# A nanobody against a UPF0758 protein

The starting design is a nanobody that lays its three CDR loops and part of its framework against a largely helical face of the UPF0758 protein SPO0054-like.

Target: MNDGAIASIFCLKEIFDRILKAIGQSRKESLRVIYLDRSGHLIYEYIQDCGTIDRVPLYVREIIKQGLLIDASSIAISHNHPSGDTEPSKEDEDNTLTLAATCENVGMKLIDHIIVTQKSHFSFYDSGLL

Starting design: QVKLQQSGGGLVQPGGSLRLSCAASESISYFNLMGWYRQAPGNQRELVATILDDGITAYADSVKGRFTISRDNAKNTVYLQMNNLEPGDTAVYYCNLLLDIGINGPKNYWGQGTQVTVSS

All structures and binding effects here are computed, not measured. Numbering is sequential along each chain, following no antibody scheme.

The binder's Asp53 and Asp54 form salt bridges with target Arg61 and Lys65. Binder Phe31 and Leu98 meet target Thr102, while binder Tyr37, Asn96 and Asn108 hydrogen-bond to target Asn105.

Each step modifies the baseline, the best design so far. Replaced residues are always the binder's, and the partners they touch are the target's.

## CDR2 and CDR3 around target Leu68 and Asn105

Step 1 changes Ile56 to Thr, Leu98 to Phe and Lys107 to Asp. Ile56 rests against Lys65, and Leu98 against Ala101, Thr102 and Asn105; Lys107 has no regular partner. Predicted effect on affinity: strongly detrimental. No reliable pose emerges, so contacts cannot identify the cause.

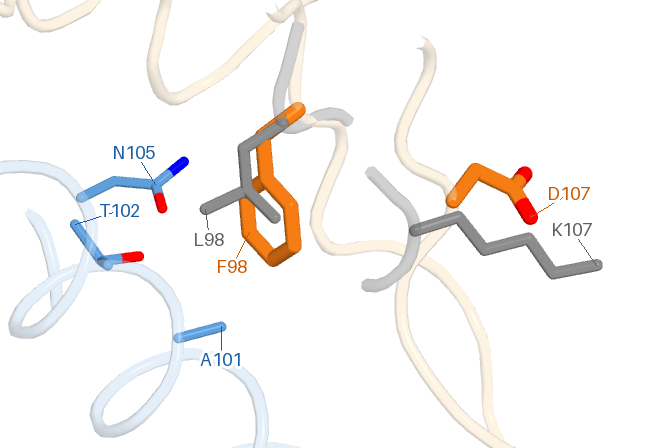
Leu98 to Phe and Lys107 to Asp, overlaid on the baseline pose, with old side chains gray, new ones orange, and target Ala101, Thr102 and Asn105 blue. Dashes in these pictures mark polar contacts in a single prediction; some don't hold up in repeat predictions, and the text doesn't count them.

Step 2 changes Ala58 to Arg, Asp100 to Val, Gly105 to Thr and Asn108 to Lys. Ala58 touches Leu68 and Val106, Asp100 and Asn108 hydrogen-bond to Thr98 and Asn105 respectively, and Gly105 lies free. With these replacements, the binder's hold is predicted to loosen. Arg58 gains a salt bridge to Asp71 but leaves Val106, and packing lost around target Ala101 and Thr102 may outweigh the gain.

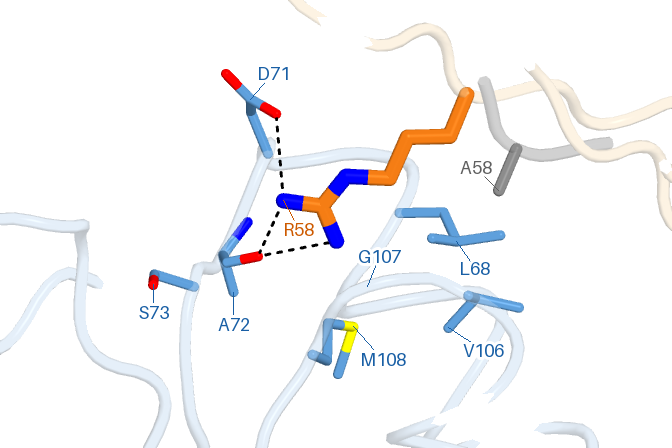
Ala58 to Arg, with target Leu68, Asp71, Ala72 and Val106.

Step 3 changes Ile56 to Thr, Ala58 to Gly and Asn104 to Gly. Ile56 touches Lys65, Ala58 meets Leu68 and Val106, and Asn104 lacks a partner. The variant's modelled grip is tighter than before, and it becomes the baseline. Thr56 reaches both Lys65 and Leu68, Gly58 grazes Leu68, and binder Tyr37 now bonds to the backbone of target Asn105. Smaller residues may let CDR2 settle closer.

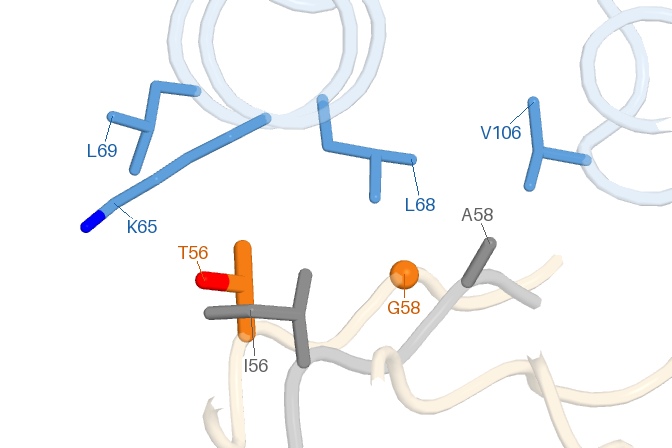
Ile56 to Thr and Ala58 to Gly, with target Lys65, Leu68 and Val106.

Step 4 changes Leu33 to Ile, Gly58 to Met, Asn96 to Ile and Asp100 to Phe. Leu33 contacts Asn105 and Val106, Gly58 grazes Leu68, and Asn96 and Asp100 hydrogen-bond to Asn105 and Thr98 respectively. All told, the variant is predicted to bind far more weakly. Its placement is uncertain; added bulk and lost hydrogen-bonding groups are plausible causes.

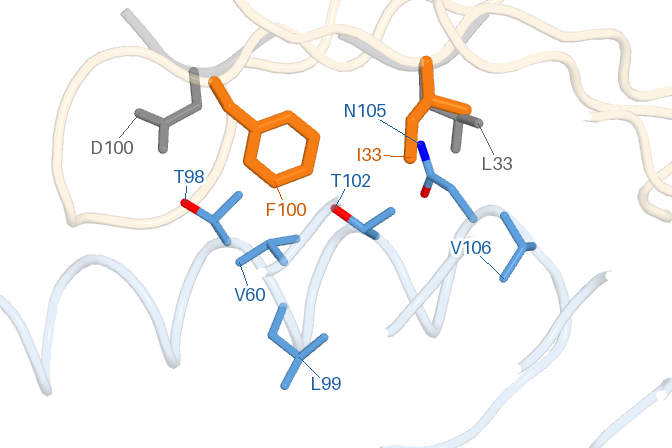
Leu33 to Ile and Asp100 to Phe, overlaid on the baseline pose, with target Thr98, Asn105 and Val106.

Step 5 changes Ile28 to Leu, Thr56 to Ile, Gly104 to Asn and Lys107 to Asp. Only Thr56 engages the target, at Lys65 and Leu68. Expected effect on affinity: strongly detrimental. Ile56 trades Leu68 for Leu69, and binder Phe31 loses target Val60 and Thr98. The charge reversal at 107, shared with step 1, is suspect, although no direct contact explains it.

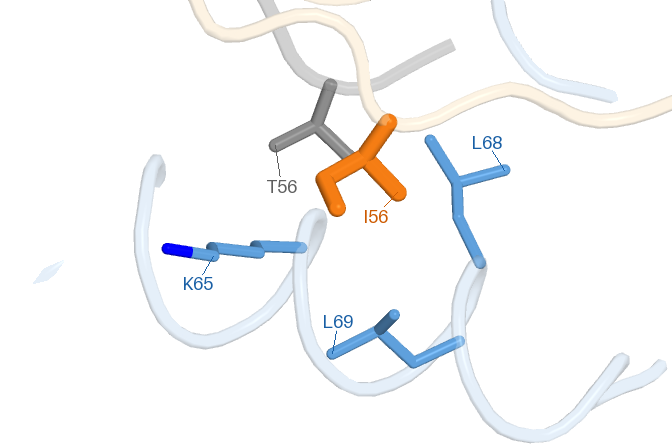
Thr56 to Ile, with target Lys65, Leu68 and Leu69.

Step 6 changes Leu33 to Ile and Leu98 to Phe. Leu33 lies against Asn105 and Val106, and Leu98 against Ala101 and Thr102. Provided both are present, the hold is predicted to tighten, and they enter the baseline. Ile33 keeps Val106, while Phe98 spans Ala101, Thr102 and Asn105, its flat ring probably suiting these short side chains. Both replacements appeared in losing combinations, so context matters.

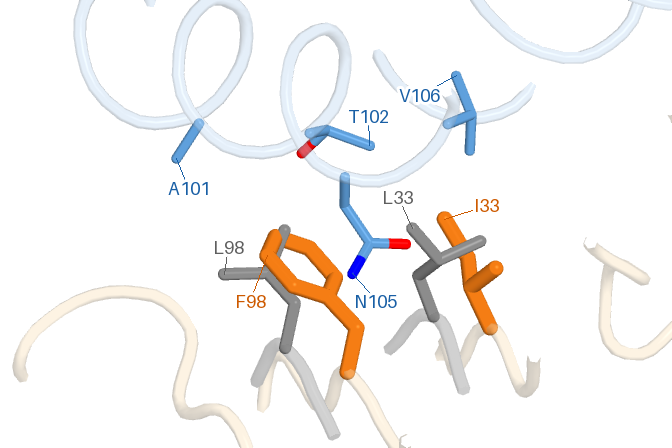
Leu98 to Phe and Leu33 to Ile, with target Ala101, Thr102, Asn105 and Val106.

## The loops near target Thr98

Step 7 changes Ile33 to Thr, Asp53 to His, Phe98 to Trp and Pro106 to His. The old residues touch, respectively, Val106, Arg61, the Thr102 patch and Thr98. The computed grip is far looser than before. No dependable pose is found; losing the salt bridge and enlarging the ring could both contribute.

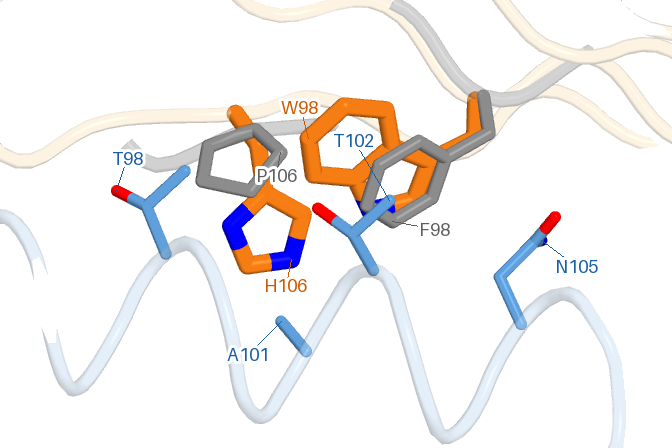
Phe98 to Trp and Pro106 to His, overlaid on the baseline pose, with target Thr98, Ala101, Thr102 and Asn105.

Step 8 changes Tyr30 to Asp, Asp100 to Val, Ile101 to Asn and Gly102 to Ser. Only Asp100 reaches the target, brushing Thr98. Overall, the variant is predicted to bind more strongly, and it becomes the baseline. Val100 lightly meets Val60, Thr98 and Thr102, and Asn101 brushes Thr98. Binder Phe31 regains target Val60, and binder Pro106 regains target Ala101. Removing a charge here may help, though Val100 also featured in step 2.

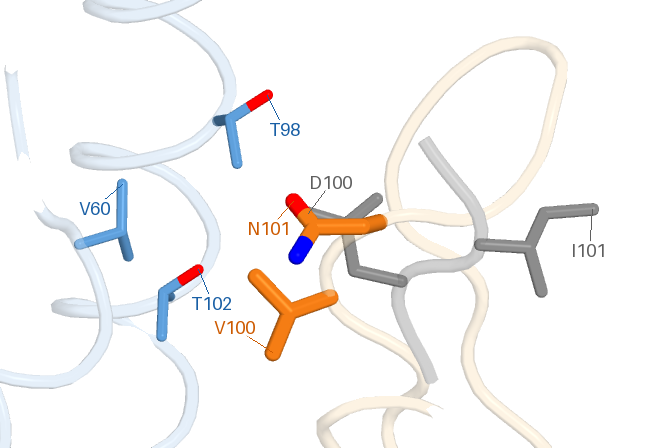
Asp100 to Val and Ile101 to Asn, with target Val60, Thr98 and Thr102.

## CDR2 beside target Arg61 and Lys65

Step 9 changes Asp53 to Gln and Asn96 to Leu. Asp53 pairs with Arg61, and Asn96 hydrogen-bonds to Asn105. Predicted effect on affinity: strongly detrimental. The pose shifts, Gln53 finds no lasting partner, and Leu96 merely leans on Asn105. The two polar links probably help position the binder.

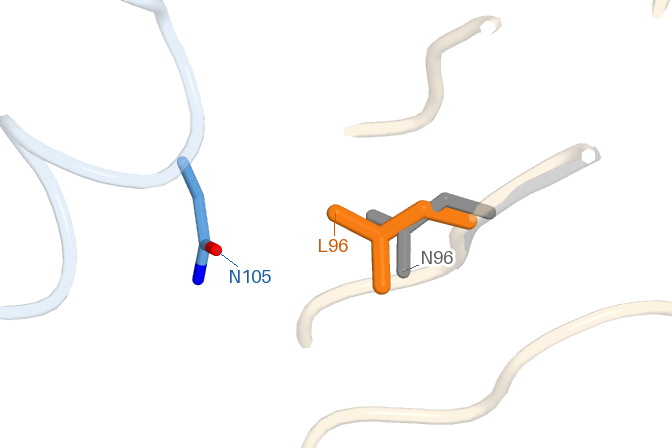
Asn96 to Leu, with target Asn105.

Step 10 changes Leu52 to Arg and Asp53 to Phe. Leu52 nestles among Ile64, Lys65 and Leu68, while Asp53 pairs with Arg61. With both replacements, the hold is expected to loosen greatly. The variant cannot be placed reliably, perhaps because it brings positive charge to a basic helix while removing an acid.

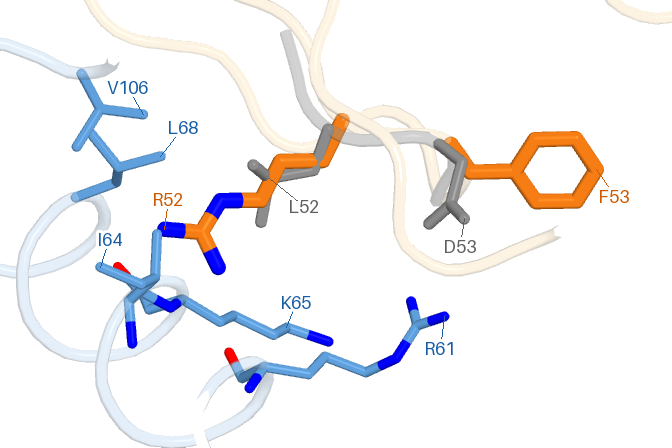
Leu52 to Arg and Asp53 to Phe, overlaid on the baseline pose, with target Arg61, Ile64, Lys65 and Leu68.

Step 11 changes Ile33 to Met and Leu52 to Glu. Ile33 touches Val106, and Leu52 touches Ile64, Lys65 and Leu68. The modelled grip is much looser than before. The pose is again unresolved. Variants with either charge at 52 fare badly, suggesting that this site prefers hydrocarbon.

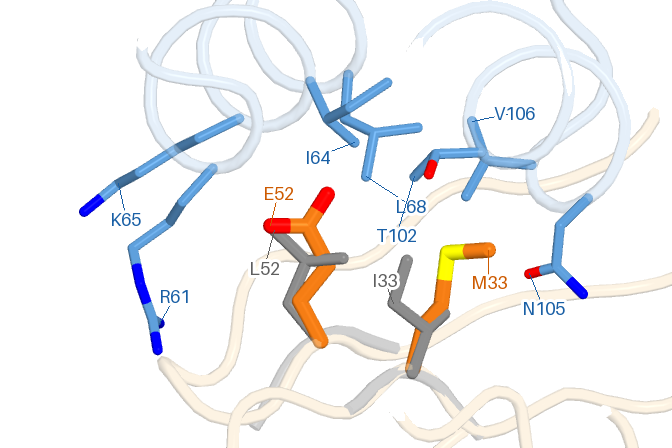
Leu52 to Glu and Ile33 to Met, overlaid on the baseline pose, with target Ile64, Lys65, Leu68 and Val106.

## Across the two target helices

Step 12 changes Thr50 to Ile, Thr57 to Met and Phe98 to Gly. Thr50 contacts Leu68 and Val106, Thr57 grazes Leu68, and Phe98 covers the Thr102 patch. All told, predicted binding is far weaker. Ile50 keeps both partners, but Met57 and Gly98 have none, and CDR1 loses packing. The missing ring is the likeliest cause.

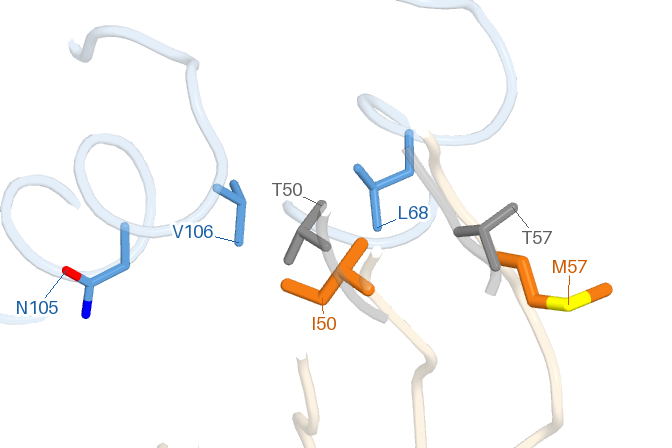
Thr50 to Ile and Thr57 to Met, with target Leu68, Asn105 and Val106.

Step 13 changes Phe98 to Tyr and Val100 to Leu. Phe98 covers Ala101, Thr102 and Asn105, while Val100 skims Val60, Thr98 and Thr102. Computed effect on affinity: strongly detrimental. No convincing pose results; there may be little room for an extra hydroxyl or a longer branch.

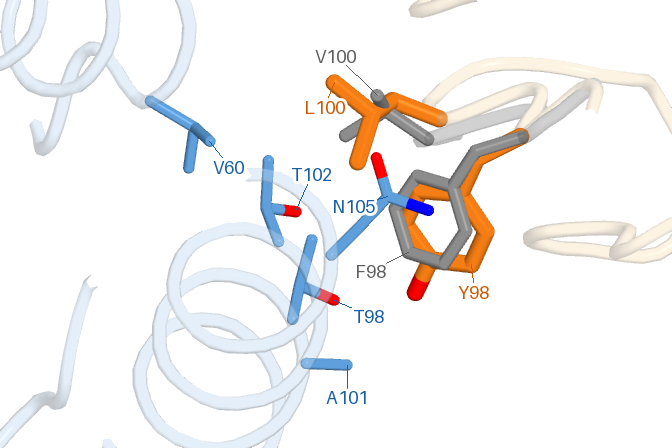
Phe98 to Tyr and Val100 to Leu, overlaid on the baseline pose, with target Val60, Thr98, Thr102 and Asn105.

Step 14 changes Phe31 to Leu and Phe98 to Val. Phe31 lies on Val60 and Arg61, and Phe98 on the Thr102 patch. Given these replacements, the hold is predicted to loosen. Leu31 keeps only Arg61, Val98 keeps only Asn105, and binder Asn96 loses its hydrogen bond. The smaller side chains probably cover too little surface.

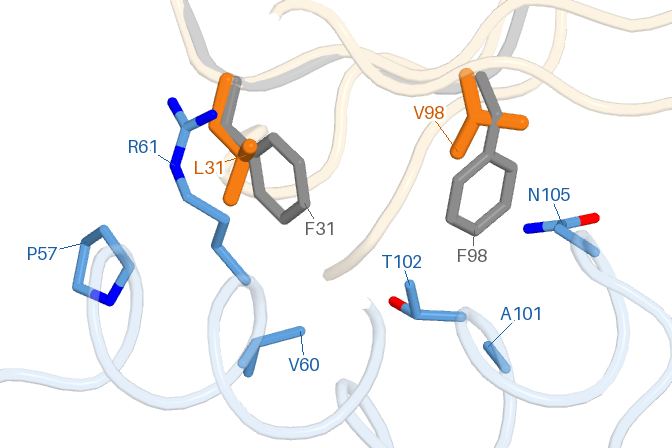
Phe98 to Val and Phe31 to Leu, with target Val60, Arg61, Thr102 and Asn105.

Step 15 changes Thr50 to Leu, Thr56 to Gln, Gly58 to Val and Asn101 to Met. The first three adjoin Leu68, and Asn101 brushes Thr98. The variant's expected grip is looser than before. Gln56 bonds to the Lys65 backbone and Val58 meets Leu68, but Leu50 leaves it, and binder Ile33 and Leu47 lose target Val106. Extra bulk may prop the surfaces apart.

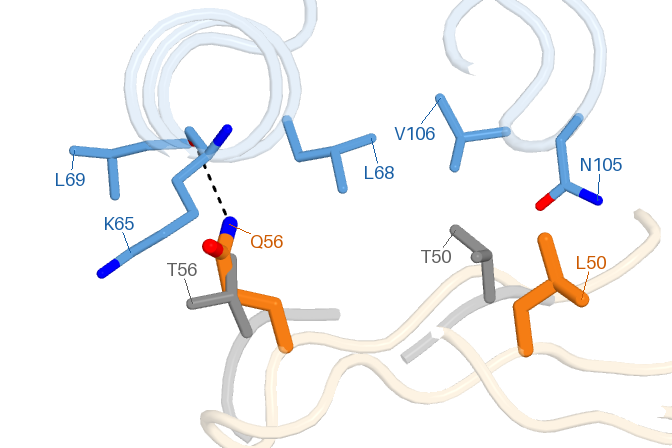
Thr56 to Gln and Thr50 to Leu, with target Lys65, Leu68 and Val106.

Step 16 changes Asp53 to Glu, Asn96 to Glu, Asn101 to Gly and Pro106 to Phe. Asp53 pairs with Arg61, Asn96 bonds to Asn105, Asn101 brushes Thr98, and Pro106 rests on Thr98 and Ala101. Altogether, the variant is predicted to bind far more weakly. Without a trustworthy pose, overlong side chains are only a possible explanation.

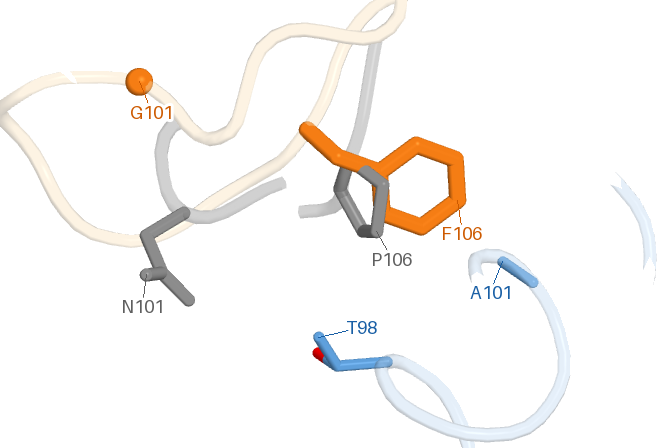
Pro106 to Phe and Asn101 to Gly, overlaid on the baseline pose, with target Thr98 and Ala101.

## The whole interface

The best design combines steps 3, 6 and 8. Its interface is modelled with confidence, and its predicted binding is far better than at the start.

Final design: QVKLQQSGGGLVQPGGSLRLSCAASESISDFNIMGWYRQAPGNQRELVATILDDGTTGYADSVKGRFTISRDNAKNTVYLQMNNLEPGDTAVYYCNLFLVNSIGGPKNYWGQGTQVTVSS

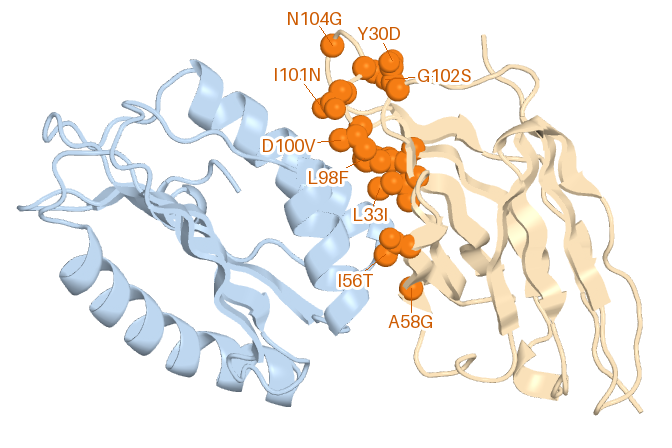
The final complex, with the target pale blue, the binder pale orange and side chains that differ from the start as orange spheres.

The predictions favor closely fitted nonpolar side chains on the binder: Phe31 against target Val60 and Arg61, Ile33 against Val106, Leu52 against Ile64 and Leu68, Phe98 across Ala101, Thr102 and Asn105, and Pro106 against Thr98. They also favor short polar partners, with binder Asp53, Asp54 and Asn96 facing target Arg61, Lys65 and Asn105 respectively. Near target Leu68, small residues fare best: the binder's Thr50, Thr56 and Gly58.

In the binder, the predictions disfavor charge at 52, replacing Asp53 or Asn96, exchanging Phe98 for larger or smaller residues, exceeding valine's size at 100, and possibly Asp at 107. Because every step combines replacements, each of these preferences remains an inference.